The target was ribosome-binding factor A from bacteria: MPDEKRKRRIEELIQRELGRILLKHPKRGIFTKITLTSVSIAADLSVAKVFFSVFDEIKAEEAKKMLQEEAVFLRKSLAHDLNLRLTPRLNFIYDESIKRGQKLSELIDAAVASDERKRDT

The starting binder was a nanobody (VHH) of 126 residues: QVQLQESGGGLVQAGGSLTLSCAVSGLTDAIEDVGWFRQAPGKEREFVAAINWDDGSTYYTDSVKGRFTISRDNAKNTVFLQMNSLKPEDTAVYYCAARLVINPGKPSDEDAYNYWGQGTQVTVSS

Predicted structure:
């Protein structure tokens, strides 16, 4: 089983390579609107949770549905591009943290102006 | 994509020395190990040595321990195999290979390596 440093390097590799694959997808314009925010790999490397966001929240369910429909293709593309024999299954999860950060920032700005600086996601 | 290009092979007399180089490019930040393998005529390809890309740990097959040294030039992404006290049994095509962090396995496990160079011939004459 990989140590924490190796696990994070694996997660960064998957995130980068899947992001590239999504941008090159020939028939899905929505994939160009998706941002992969993080990857969490299981300790046995069997499954990767792939967190994503979309700029337009209304499109989030559509993006999730399309990612899930294409999950097998995306997994195979990843395996091909990295010459892998064993590739984790991909589980796409909408990243709510950007939405929560924006909502909290708006509430703080409206209630009191004294704390003008907020860190977003 | 990782690209590997070997150089430095040639003909050398027994007892002599030779240094092989492997230039590594592409997804270099995703590499776990770079290894050297060799294949003699009529034999299966076998592990020679490997170096861990992160901490520099080295691994050798028993028959080359004390004679071969693997090292890395971090600035140039180049791996070296210094071969001393060469024997006719070391005659082979030497391959450089890279294993990505996502691939499980040991540095000596041929099947764990994702990318391979074209090979360079080393011939040790008696």

Residues are numbered sequentially along each chain, not by an antibody scheme. The site comprised a helical stretch of the target from Lys5 to Glu17 and a neighbouring segment from Asp81 to Pro88. It combined positive charges (Lys5, Arg6, Arg9, Arg16) with a hydrophobic patch (Ile10, Leu13, Ile14, Leu82, Leu84). The binder's CDR1 and CDR2 loops supplied acidic side chains to the charges, while CDR3 covered much of the patch, with Ile102 at its centre. All structures and outcomes here were computed, not measured by experiment.

## Candidate 1: positions 32 and 101

Predicted engagement of the target by the E32A/V101I variant waned sharply. In the parent sequence, Glu32 of CDR1 lay against target Arg6 and formed a salt bridge with Arg9. Val101 of CDR3 packed against target Arg9 and Ile10, and its backbone hydrogen-bonded to Arg6. The candidate removed a charge and added bulk, and it could not be placed reliably on the target. This result alone could not assign the loss to either substitution.

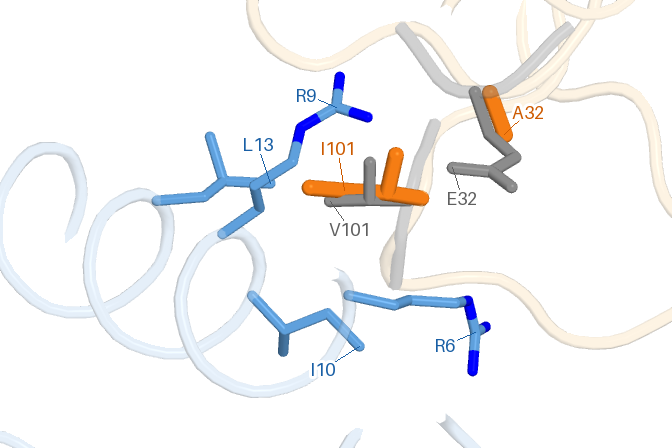
E32A/V101I near target Arg6, Arg9, Ile10 and Leu13, with old side chains in gray, new ones in orange and target residues in blue. In every panel, a dashed line is a polar contact in that particular model; some don't hold up in repeat predictions, and the text doesn't count them.

## Candidate 2: position 101

V101L was expected to weaken binding greatly. Leucine kept the hydrophobic character of valine but was longer and branched farther from the backbone. No dependable model of the complex emerged, suggesting that the space beside target Arg9 and Ile10 was too tight for it.

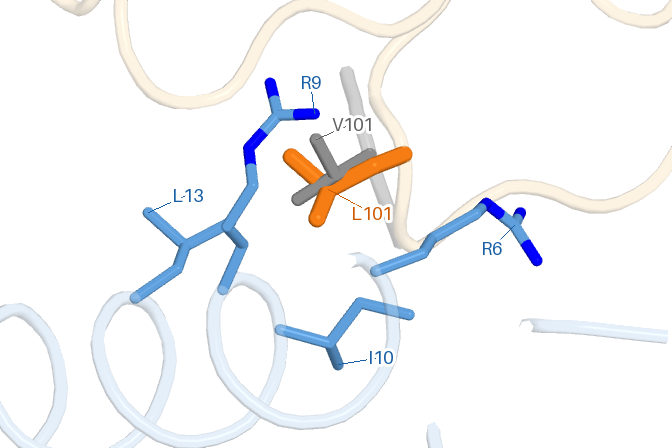
V101L beside target Arg6, Arg9, Ile10 and Leu13.

## Candidate 3: position 114

N114D gave a much worse predicted binder. Asn114, late in CDR3, hydrogen-bonded to the backbone of target Leu82 and Asn83, and its own backbone also bonded to Asn83. Aspartate has nearly the same shape but cannot donate a side-chain hydrogen bond. A negative charge facing backbone carbonyls may explain why the binding arrangement became uncertain.

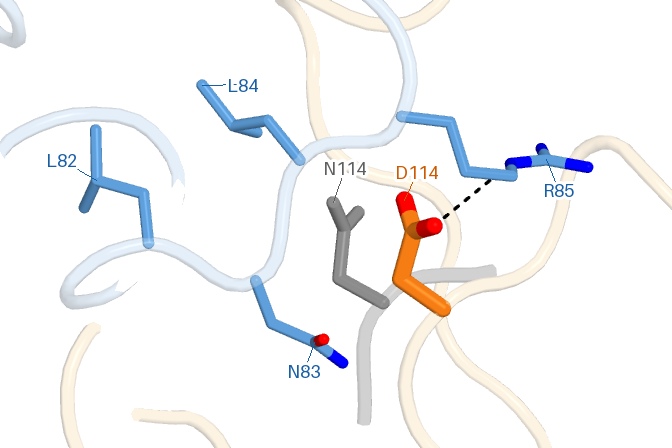
N114D with target Leu82, Asn83, Leu84 and Arg85.

## Candidate 4: position 114

Engagement by the N114H variant fell steeply in the prediction. Histidine can donate a hydrogen bond, yet it too gave no credible complex. Its ring was perhaps too bulky to sit where asparagine had, close to the backbone of target Leu82 and Asn83.

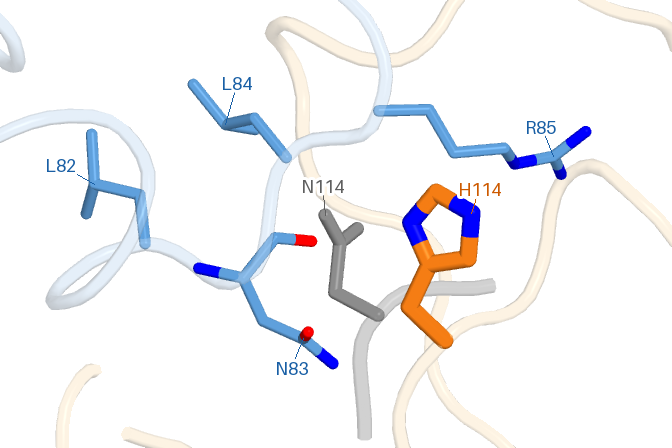
N114H with target Leu82, Asn83, Leu84 and Arg85.

## Candidate 5: position 29

D29E was predicted to weaken binding severely. Asp29 of CDR1 formed a salt bridge with target Arg16 and a backbone hydrogen bond to Arg9. Glutamate moved the same charge one carbon farther out, and the binder's placement became unreliable. Keeping the charge was evidently not enough, and the longer reach may have brought it near target Glu12 or Glu17.

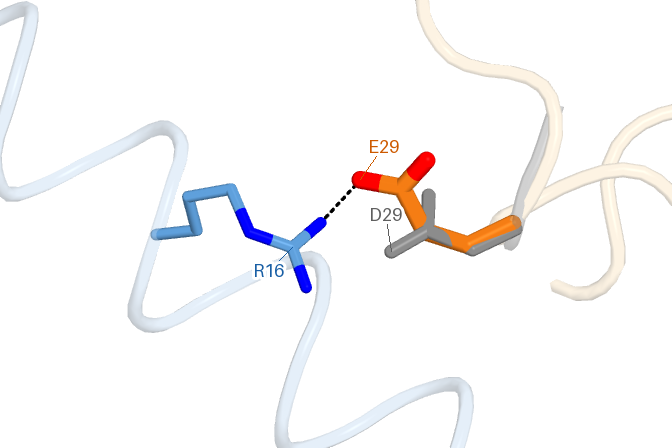
D29E opposite target Arg16.

## Candidate 6: positions 100 and 101

L100I/V101I yielded a far poorer predicted binder. Leu100 of CDR3 had rested on target Leu82, next to the contacts of Val101 with Arg9 and Ile10. Both replacements were hydrophobic, but no trustworthy arrangement was found. Altered shape was the likely problem, although the two effects could not be separated here.

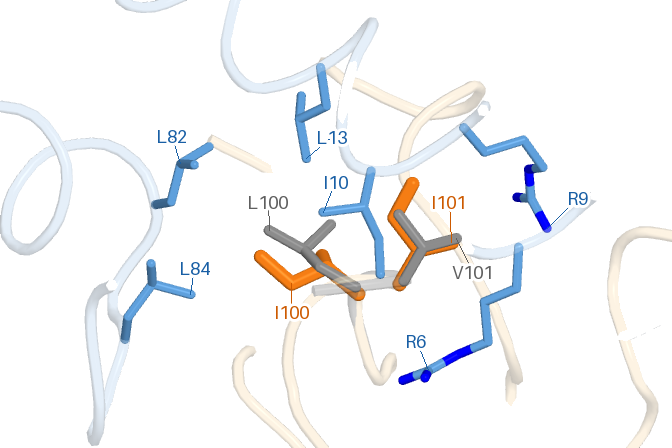
L100I/V101I among target Arg6, Arg9, Ile10, Leu13, Leu82 and Leu84.

## Candidate 7: position 101

Modelled engagement by the V101I variant dropped drastically. Isoleucine kept valine's branching and added just one carbon, yet the complex again could not be modelled with confidence. Together with V101L, this implied little spare room against target Arg9 and Ile10. V101I could also have accounted for candidates 1 and 6, leaving the effects of its partner substitutions unresolved.

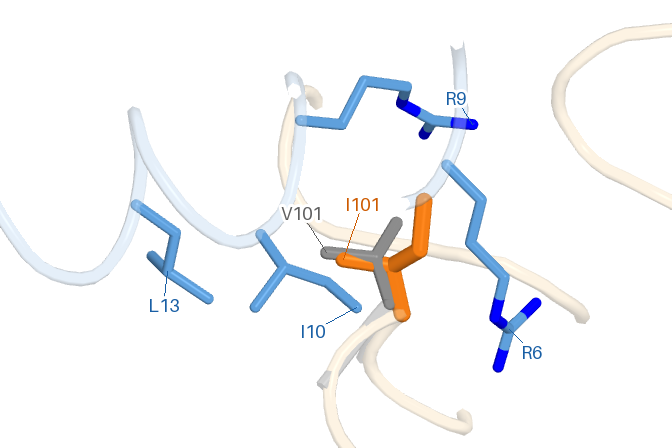
V101I beside target Arg6, Arg9, Ile10 and Leu13.

## Candidate 8: position 29

D29Y was expected to improve binding. The salt bridge to target Arg16 disappeared, and the tyrosine instead lay across Glu12, Leu13 and Arg16. Elsewhere, binder Leu27 lost its contact with target Glu17. A broad, uncharged ring can cover both a leucine and the aliphatic stems of charged residues, which probably suited this helix face better than either acid did. D29Y was carried into the parent sequence.

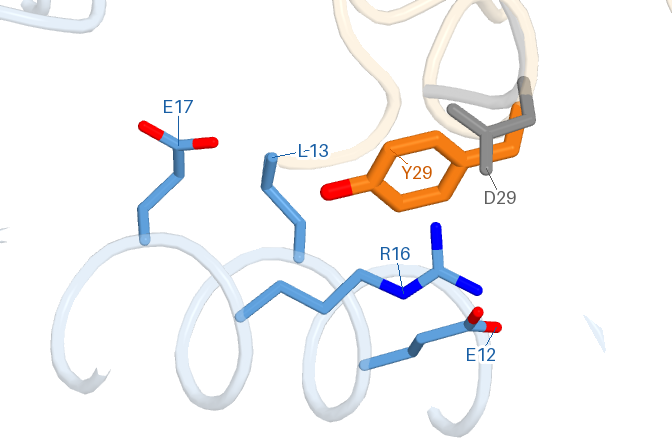
D29Y against target Glu12, Leu13, Arg16 and Glu17.

## Candidate 9: position 115

Y115F produced a better predicted binder. Tyr115, at the end of CDR3, packed against target Leu82 and hydrogen-bonded to the backbone of Asp81. Phenylalanine kept the packing and gave up the hydrogen bond. The contacts did not explain the gain, though the hydroxyl may have cost more to strip of water than its bond repaid. The parent sequence now carried D29Y/Y115F.

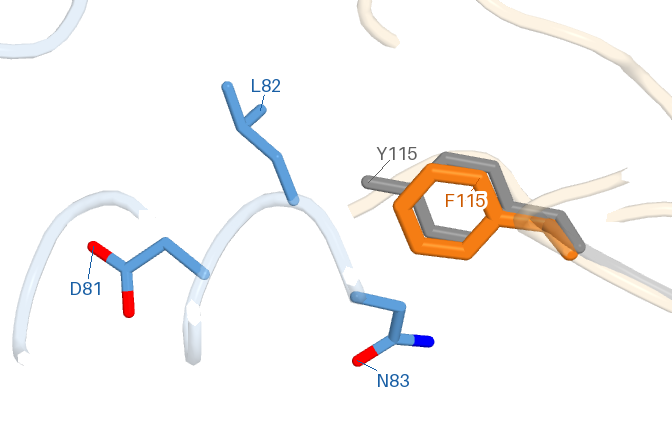
Y115F near target Asp81, Leu82 and Asn83.

## Candidate 10: position 115

Engagement by the F115I variant was predicted to wane markedly. Where phenylalanine had reached target Leu82, the shorter isoleucine made no consistent contact with the target. Binder Ile102 also lost touch with target Pro88, while binder Leu27 picked up Leu13. The position seemed to need reach as well as hydrophobicity.

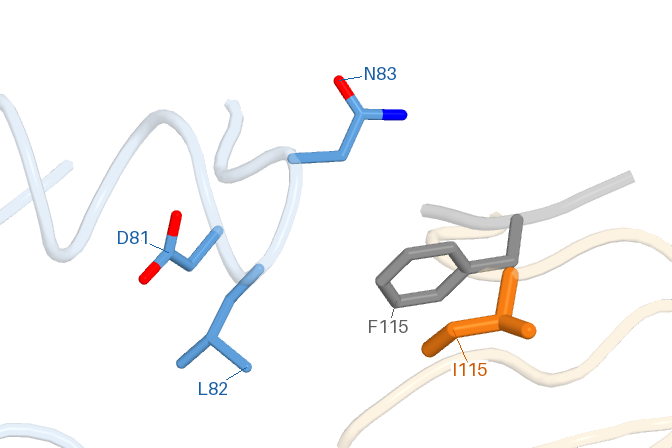
F115I near target Asp81, Leu82 and Asn83.

## Candidate 11: position 115

F115M was expected to weaken binding substantially. Methionine still met target Leu82 and also touched Asn83, so lost contacts could not account for the result. Across the residues tried here, a rigid aromatic face appeared to serve better than an aliphatic chain, even a long one.

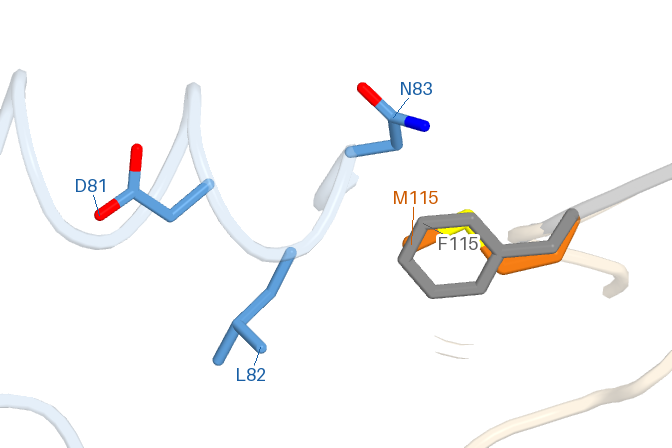
F115M near target Asp81, Leu82 and Asn83.

## Candidate 12: position 100

L100Y made a far worse binder in the prediction. In the current parent sequence, Leu100 touched both target Leu13 and Leu82, bridging the two parts of the site. With tyrosine there, no convincing complex was obtained. A large ring with a polar tip presumably fitted poorly between the two leucines.

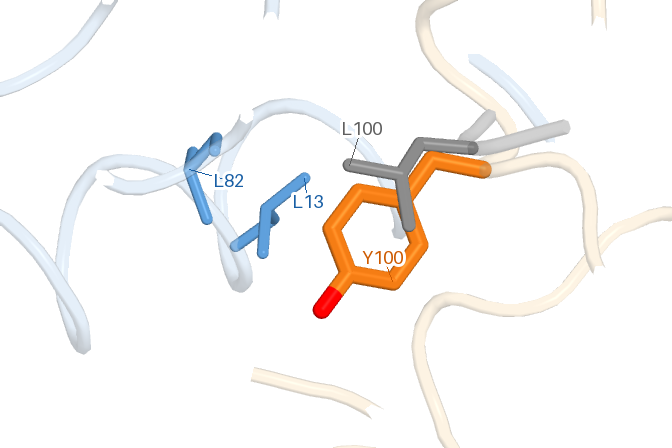
L100Y between target Leu13 and Leu82.

## Candidate 13: positions 30 and 32

Computed engagement by the A30E/E32Q variant declined sharply. Binder Ala30 had sat against target Leu13, and Glu32 had by now formed salt bridges with both Arg6 and Arg9. The candidate put a charge beside the leucine and removed one from the arginines. Either change could have caused the resulting uncertainty in the binder's placement.

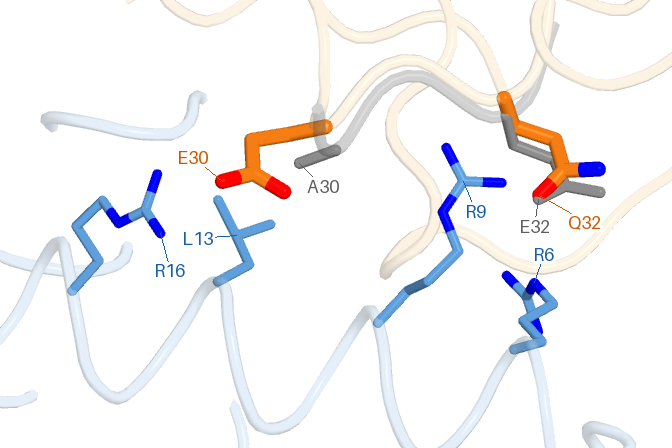
A30E/E32Q facing target Arg6, Arg9, Leu13 and Arg16.

## Candidate 14: positions 31 and 114

I31W/N114G was expected to improve binding. In CDR1, Trp31 kept the backbone hydrogen bond that Ile31 had made to target Arg9, and its ring added no contact with the target. Gly114 kept the backbone bond to target Asn83 but lost asparagine's side-chain bonds to Leu82 and Asn83.

These contacts did not explain the gain, and neither substitution could be credited alone. Glycine did avoid both the charge of aspartate and the bulk of histidine, which may be why it was tolerated. Both substitutions joined the parent sequence.

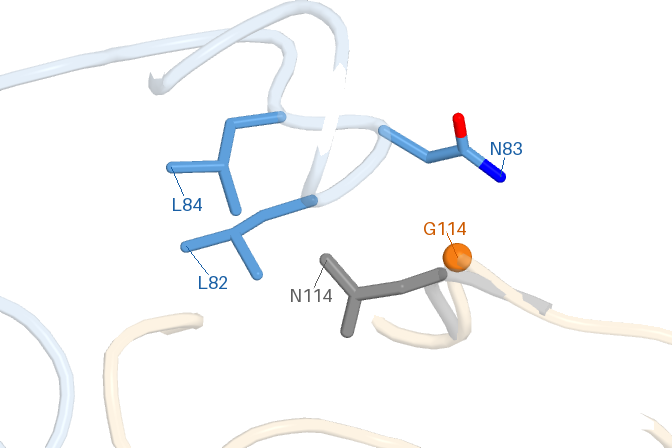
N114G with target Leu82, Asn83 and Leu84.

## Candidate 15: positions 29 and 114

Y29D/G114N, which restored two starting residues, gave a worse predicted binder. In the parent sequence, Tyr29 covered target Glu12, Leu13 and Arg16, hydrogen-bonded to Glu17, and bonded through its backbone to Arg9. Asp29 only grazed Arg9 and did not recover its salt bridge, whereas Asn114 regained its bonds to the target backbone at Leu82 and Asn83. Losing the tyrosine was a plausible cause, in line with candidate 8, but the paired change could not establish this.

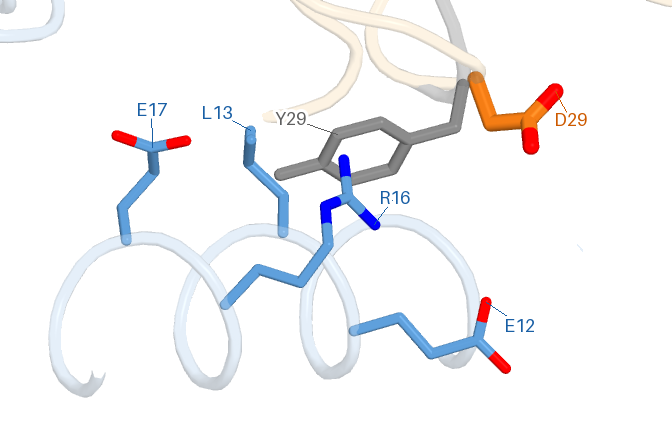
Y29D against target Glu12, Leu13, Arg16 and Glu17.

## Candidate 16: position 100

Predicted engagement by the L100I variant diminished greatly. Isoleucine kept the contact with target Leu82 but traded Leu13 for Leu84. Binder Glu32 also lost its packing and salt bridge with target Arg6. Moving the branch point apparently broke the bridge between the two parts of the site and disturbed CDR1 as well. As with L100Y, the result suggested a need for leucine's particular shape.

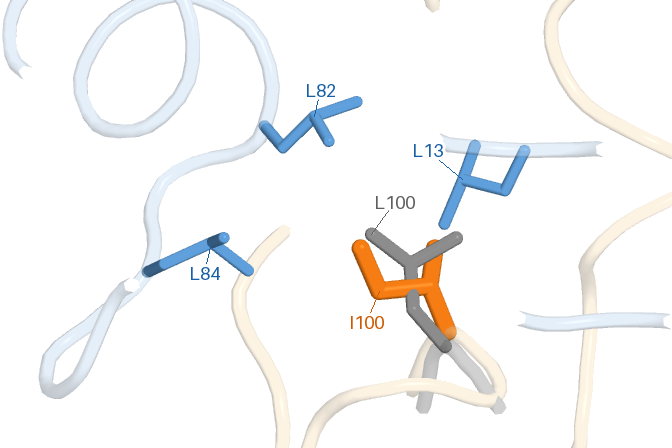
L100I among target Leu13, Leu82 and Leu84.

## What the predictions favored

The best design was candidate 14, carrying D29Y/I31W/N114G/Y115F: QVQLQESGGGLVQAGGSLTLSCAVSGLTYAWEDVGWFRQAPGKEREFVAAINWDDGSTYYTDSVKGRFTISRDNAKNTVFLQMNSLKPEDTAVYYCAARLVINPGKPSDEDAYGFWGQGTQVTVSS

Its interface was modelled with confidence, and it was predicted to bind far better than the starting nanobody.

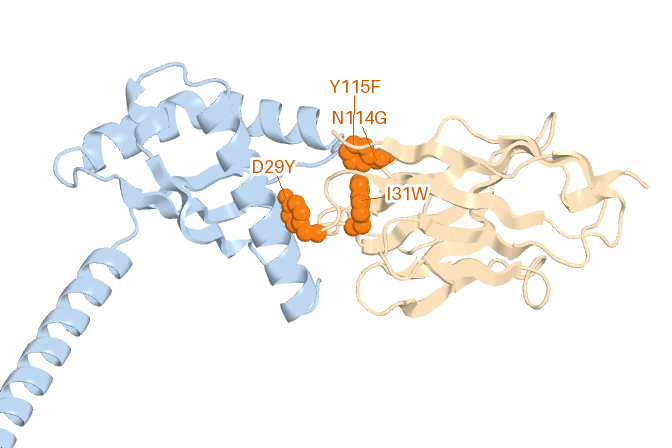
The final complex, with the target in pale blue, the binder in pale orange and side chains that differ from the start as orange spheres.

The predictions favored a closely fitted hydrophobic core in CDR3. Binder Leu100 spanned target Leu13 and Leu82, and the small Val101 sat against Arg9 and Ile10. Ile102, which was never varied, contacted target Ile10, Leu13, Ile14, Leu84 and Pro88. Aromatic rings were preferred on either side of this core, with tyrosine at binder position 29 across the helix face and phenylalanine at 115 against target Leu82.

Around the core, the best model kept binder Glu32 paired with target Arg6 and Arg9, Asp54 paired with Lys5, and Ala30 against Leu13, although none was tested alone. The binder's backbone supplied hydrogen bonds to target Arg6, Arg9, Asn83 and Arg85. Trp31 and Gly114 were supported only as a pair.

The predictions argued against enlarging Val101, reshaping Leu100, using glutamate at 29, placing aspartate or histidine at 114, and replacing the ring at 115 with an aliphatic chain. On this target, even chemically conservative substitutions were costly in the models when they altered the fit.